Q: The target is a bacterial cyclic nucleotide-binding domain-containing protein: MVEIDPFLILEEEEYEDGDVILKEGTSTDWIYIILEGRVRIQKSTPKGVVSITTLGEERVVGEMAFLEKGKVPRAASAVALGYVRLGVLDHDKLTKEYDSLSPVFKKLILTLVRRLRYVTDAAVRFITKQ
The starting binder is a nanobody: QVQLVESGGGLVQAGGSLRLSCAASGSISNIFLMGWYRQAPGKERELVAAILVRFGSTYYADSVKGRFTISRDNAKNTVYLQMNSLKPEDTAVYYCAARYSGERDAYWGQGTQVTVSS

A model of the two together, with the target as the first chain:
């Protein structure tokens, strides 16, 4: 089991029900850990918003854009379900750790990220009969 | 600047208990996180326990869960580490650490030696 070193948390942010934490289509690469509450991951479609998953405490949010170094727009929005408290993770320290990985390990990580984007897009199109 | 002063270290037999204290003074109003790290001979410094000041959330290394308890006395700006069921593997210098909100670097105390004899 892997727990994150709490000294990676630079500060806290609080959100109310319905607040948009991360917006689909933006190029930011902020990364968070959920300290309290739940966050819904959702994607906009012509037929409305599709909920992909809900994340609870100790889960990381925003990791895909972080791992892609903000070069690919965020695939989905993260929205607060009720009161949410997030820890803002130390972007510089995490970047150093990622950059220290072997080229093969970086490739494995990015392969998984891109595959998740593909499967998510396909599932959403299927559900909405696109 | 925050100043951190540890106390409570010493020599104890396996199975015994110690309580470490870390008194914070100086610029303490924006301390976001306080905790304890330790460094054993020949090993890297590792997290032992931490507490988020505002809400009191606590974190523990797997090796100390169930045996150590971190707590904070807000009135005295002091953080405690209650160490029970001590093992020889807990022998290390224990360092108090604090971080201000939004700052990347932590502030460290001088360290206090804990020695657990078999």
How does it sit?

A: Numbering runs sequentially along each chain. Binder Leu33, Tyr37, Leu47, Ala50, Tyr59, Ala97 and Ala106 gather around Pro6 and Phe7, in a short target helix. CDR3 hydrogen-bonds to the nearby target backbone and reaches target Asp90 and Asp92. All structures and binding changes here come from computed predictions, not measurements.

Q: What is the likely effect of Ala50Ser + Arg54Lys?

A: It likely impairs binding. In CDR2, Ala50 rests on target Pro6 and Arg54 grazes target Glu14. The variant has no reliable pose; a hydroxyl may suit proline's nonpolar ring poorly, but neither swap is isolated.

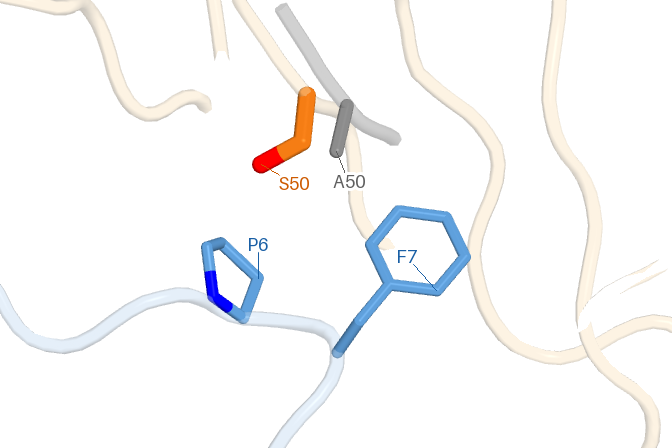
Ala50Ser near target Pro6 and Phe7, with old side chains gray, new ones orange and target residues blue. Only one of the repeated predictions is pictured each time, with dashes for its possible hydrogen bonds; the text counts only contacts that most of the models share.

Q: Does Arg104Ser weaken binding?

A: No, predicted binding looks unaffected. This CDR3 position trades salt bridges with target Asp90 and Asp92 for hydrogen bonds to Asp90 and, through the backbone, target Lys93. Its charge seems dispensable. The parent sequence stays.

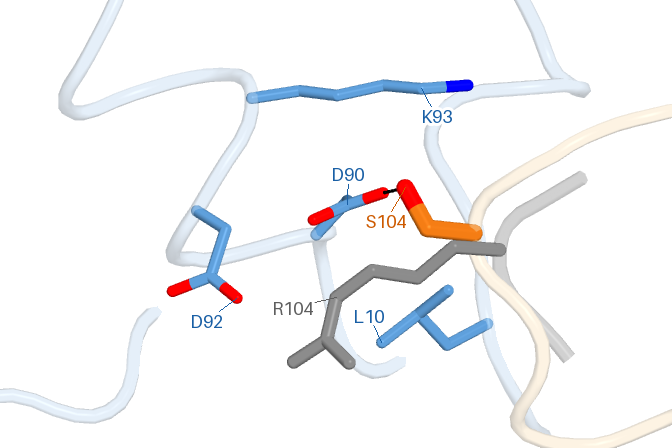
Arg104Ser beside target Asp90, Asp92 and Lys93.

Q: Would Gly35Ile + Ala106Val hurt the binder's grip?

A: Yes, it is expected to weaken. Gly35 in CDR1 skims target Phe7, and Ala106 in CDR3 lies against it. Branched replacements may crowd that ring, though no dependable pose emerges to show this.

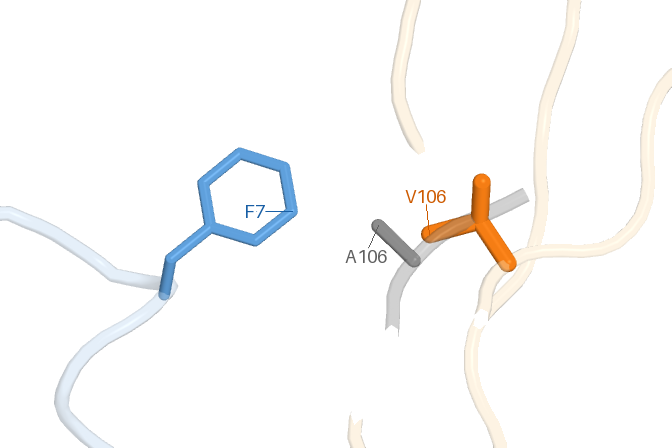
Ala106Val next to target Phe7.

Q: Any binding penalty from Arg99Lys + Arg104His?

A: None; it's a large predicted bonus, and this becomes the parent sequence. In CDR3, Lys99 keeps arginine's hydrogen bond to the target's Phe7 backbone and adds one to Ile9's. His104 gives up the salt bridges but hydrogen-bonds to target Asp90 and Lys93 and touches Leu10. Binder Asp105 gains a salt bridge with Lys93. The shorter side chains may fit more closely, with credit going to the pair.

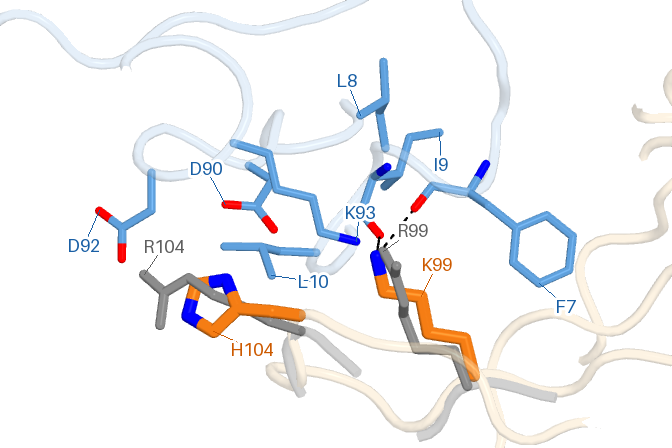
Arg99Lys + Arg104His among target Phe7, Ile9, Leu10, Asp90 and Lys93.

Q: Relative to that parent sequence, is Ala98Tyr + His104Trp tighter or looser?

A: Far looser, as modelled, with no convincing placement. Ala98 in CDR3 only brushes target Phe7, while His104 nestles against target Leu10, Asp90 and Asp92. Either larger ring might lack room.

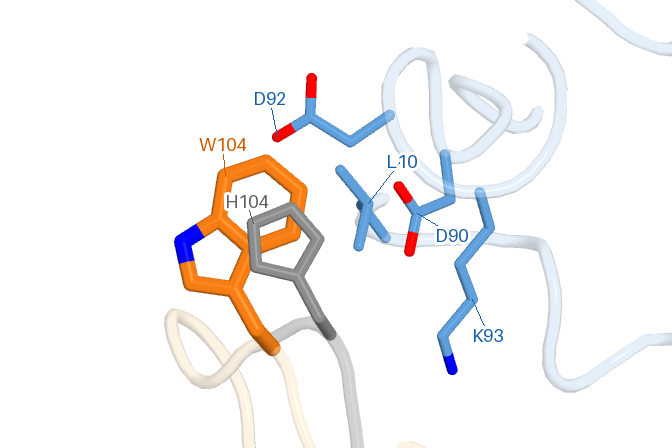
His104Trp near target Leu10, Asp90, Asp92 and Lys93.

Q: Does Gly35Ser + Phe55Leu bring stronger binding?

A: No, predicted binding weakens sharply and the pose becomes uncertain. Gly35 borders target Phe7, and Phe55 in CDR2 leans on target Arg85. Adding a side chain at the first or losing the flat ring at the second could be responsible.

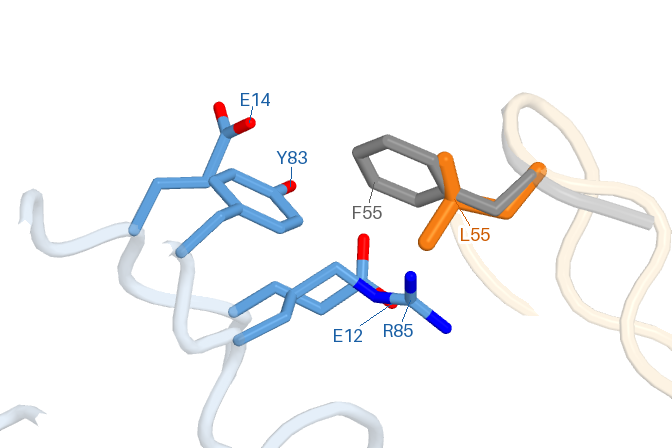
Phe55Leu, laid onto the earlier design's pose, near target Glu12, Glu14 and Arg85.

Q: Should Phe55Tyr improve, impair or maintain binding?

A: It likely maintains it, leaving the parent sequence unchanged. The ring stays on target Arg85, and a hydrogen bond to target Glu14 replaces contact with Glu12, apparently an even exchange.

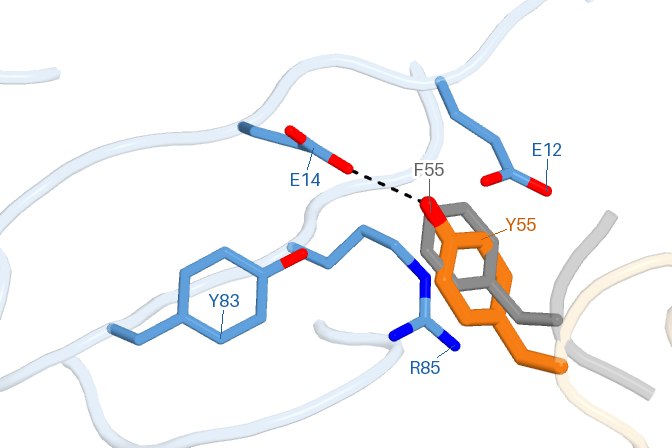
Phe55Tyr beside target Glu12, Glu14 and Arg85.

Q: Does Phe32Leu weaken binding?

A: No, it strengthens predicted binding and is carried forward. In CDR1, leucine keeps phenylalanine's contacts with target Ile9 and Leu10 and adds Glu12. Binder Lys99 also no longer sits close to positively charged target Lys93. A smaller, flexible hydrophobe may follow this stretch better.

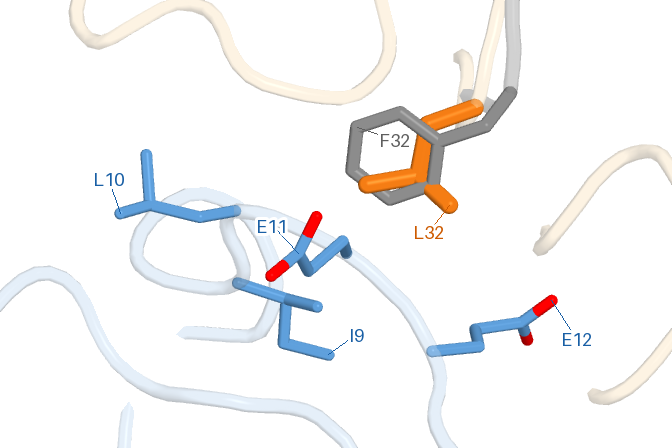
Phe32Leu along target Ile9, Leu10, Glu11 and Glu12.

Q: Would Leu33Trp hurt the grip?

A: Yes, the prediction is weaker binding. Tryptophan still covers target Pro6 and Phe7 and adds a hydrogen bond to Pro6's backbone. But binder Tyr37 loses Phe7 and binder Leu47 loses target Asp5, suggesting the bulk displaces neighbouring contacts.

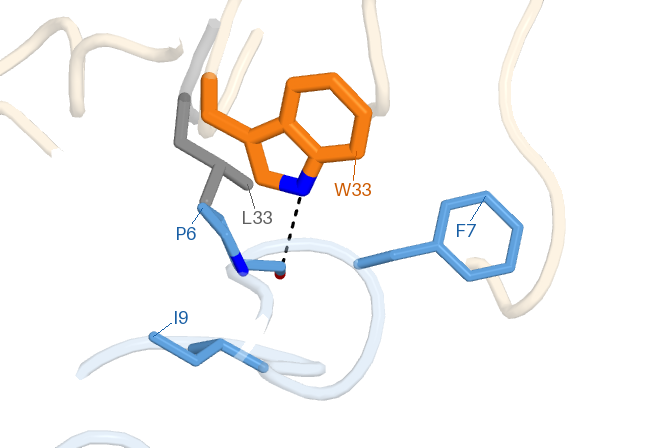
Leu33Trp against target Pro6, Phe7 and Ile9.

Q: Any penalty from Leu52Phe + Phe55Pro?

A: Yes, a computed penalty. In CDR2, Phe52 extends leucine's contact with target Leu35 to Pro6 and Ile9, but Pro55 scarcely reaches target Arg85, and binder Ala50 loses Pro6. Removing the ring from Arg85 may outweigh the gains.

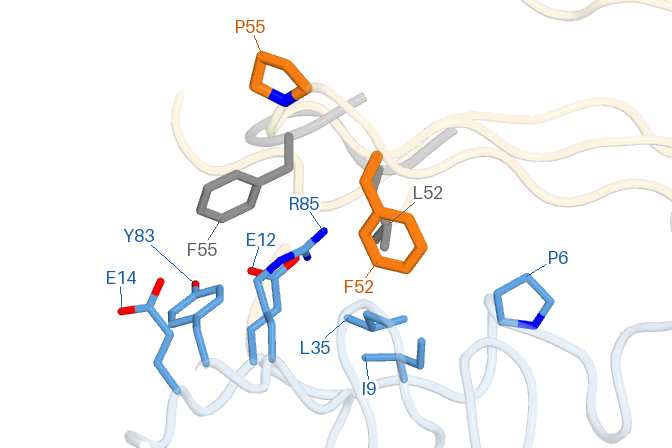
Leu52Phe + Phe55Pro near target Pro6, Ile9, Leu35 and Arg85.

Q: Is Leu33Ile + Leu52Gln tighter or looser than the parent sequence?

A: Looser, by prediction. Ile33 preserves the contacts with target Pro6 and Phe7, whereas Gln52 only skims target Leu35, which leucine rested against. A polar amide on that greasy patch is the likelier cause.

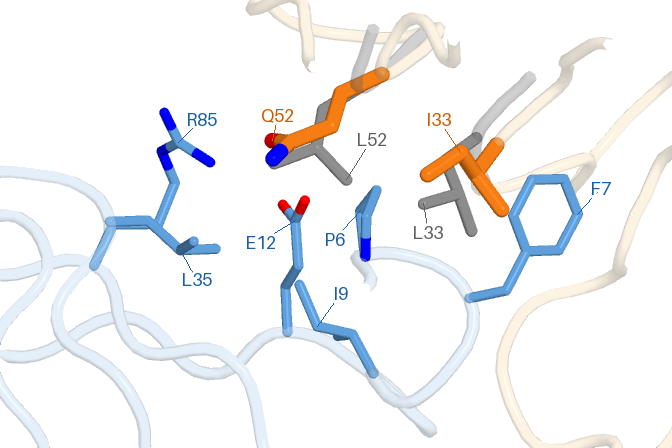
Leu33Ile + Leu52Gln near target Pro6, Phe7, Ile9 and Leu35.

Q: Does Gly102Asp + His104Ile strengthen binding?

A: No, modelled binding falls steeply, leaving no trustworthy pose. Gly102 in CDR3 pairs backbone to backbone with target Leu10, and His104 hydrogen-bonds to target Asp90. Aspartate may strain the loop or be repelled by this acidic surface, and isoleucine's side chain cannot hydrogen-bond.

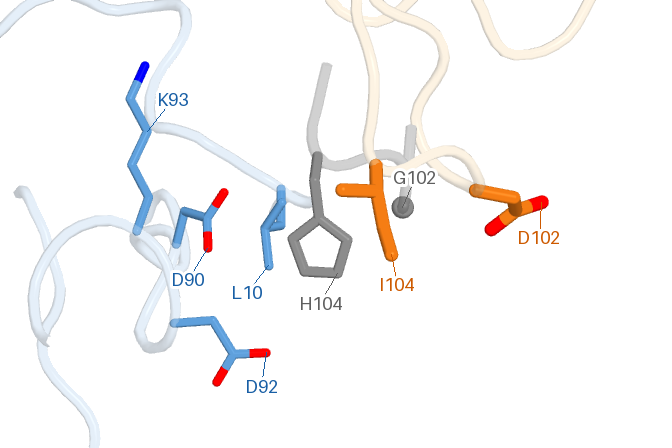
Gly102Asp + His104Ile beside target Leu10, Asp90 and Asp92.

Q: What would you estimate for Tyr59Gly + Ala98Ile?

A: It likely impairs binding severely. Tyr59 in CDR2 lies against target Val2, Pro6 and Glu58, while glycine makes only glancing contact around Pro6. Ile98 finds no lasting partner, and binder Leu47 loses Pro6. Stripping away the ring plausibly contributes.

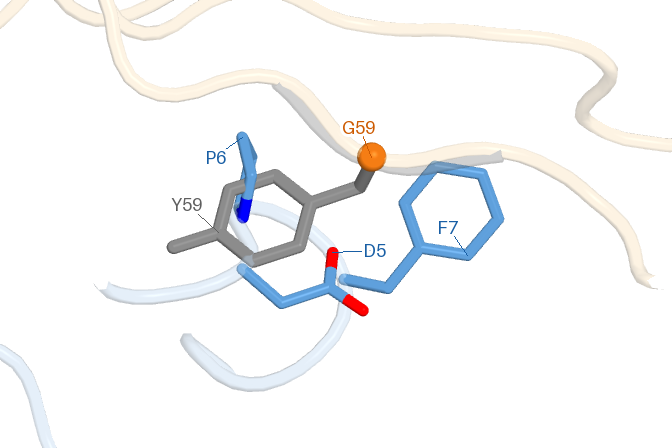
Tyr59Gly, with the old binder laid onto the new pose, near target Asp5, Pro6 and Phe7.

Q: Does Leu33Val + Ser57Asp weaken binding?

A: No, predicted binding strengthens, making this the parent sequence. Val33 retains target Pro6 and Phe7. In CDR2, Asp57 turns serine's hydrogen bond with target Arg85 into a salt bridge, despite nearby target Glu12. Binder Leu52 gains Pro6 and Ile9, and binder Thr58 pairs with the target's Val2 backbone, though binder Tyr37 loses its hydrogen bond to target Asp5. Charge pairing and closer seating may both help.

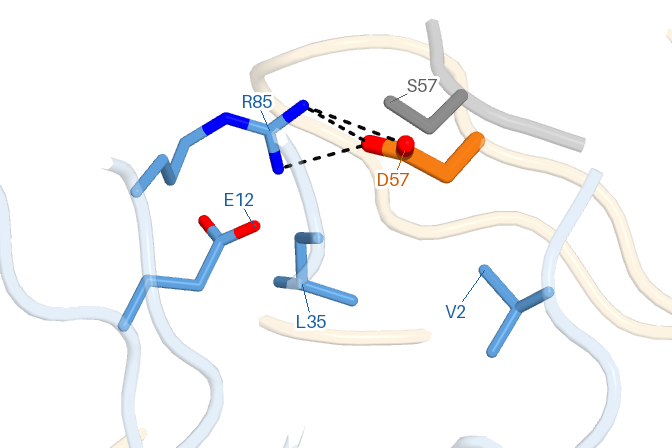
Ser57Asp among target Val2, Glu12 and Arg85.

Q: Would Tyr59Trp loosen the grip?

A: No, it should hold steady in the predictions, so the parent sequence stands. Tryptophan keeps target Ile4, Asp5 and Pro6, while target Glu3 loses both the ring contact and its salt bridge with binder Lys65. Either ring seems adequate.

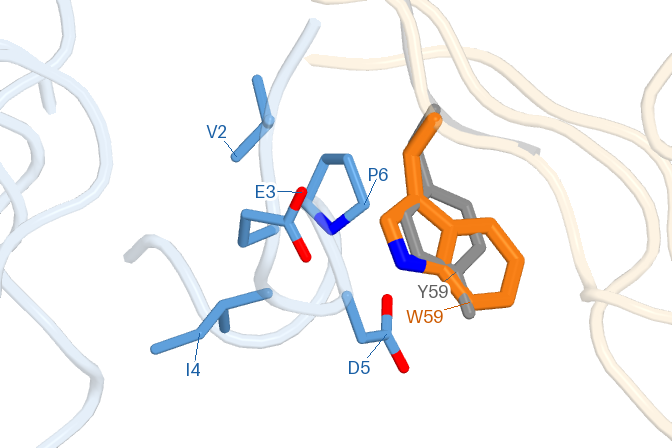
Tyr59Trp alongside target Glu3, Ile4, Asp5 and Pro6.

Q: Any penalty from Leu32Tyr + Ala97Phe?

A: Yes, a heavy predicted one, with no credible pose. Leu32 lies along target Ile9, Glu11 and Glu12, and Ala97 in CDR3 abuts target Phe7. Either aromatic replacement could overfill its site.

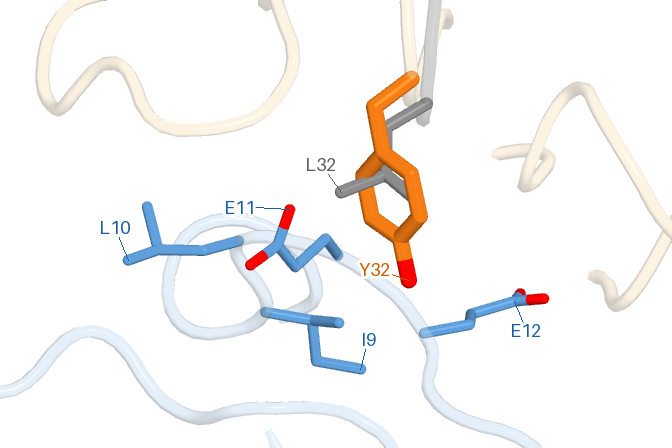
Leu32Tyr near target Ile9, Leu10, Glu11 and Glu12.

Q: Which design is best overall?

A: The one carrying Phe32Leu + Leu33Val + Ser57Asp + Arg99Lys + Arg104His, confidently modelled and predicted to bind far better than the start: QVQLVESGGGLVQAGGSLRLSCAASGSISNILVMGWYRQAPGKERELVAAILVRFGDTYYADSVKGRFTISRDNAKNTVYLQMNSLKPEDTAVYYCAAKYSGEHDAYWGQGTQVTVSS

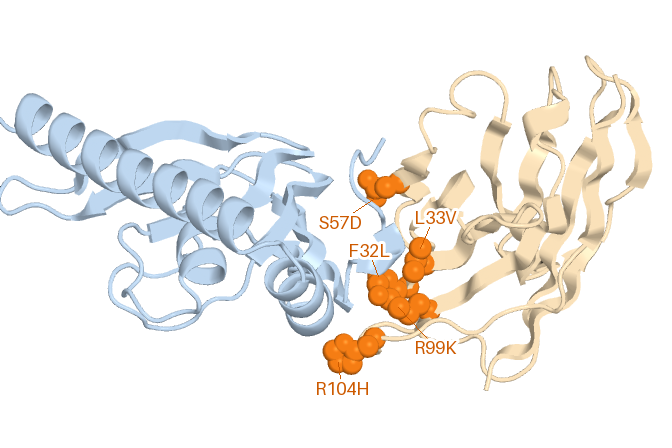
The whole final complex, target pale blue and binder pale orange, with side chains that differ from the start as orange spheres.

Q: What does this target want from a binder?

A: The predictions favor a snug, largely nonpolar cradle for target Pro6, Phe7 and Ile9: modest aliphatic side chains at binder positions 32, 33 and 52, small residues at 35, 50, 97, 98 and 106, and an aromatic ring at 59. Target Arg85 suits a ring at binder 55 and aspartate at 57. In CDR3, they favor Lys99 and Gly102 bonding to the target backbone, with His104 meeting target Asp90.

They argue against extra bulk around target Phe7, polar groups on its hydrophobic patches, and removing the rings at binder 55 or 59, though most of those warnings rest on paired swaps. An added hydrogen bond alone does not ensure better predicted binding.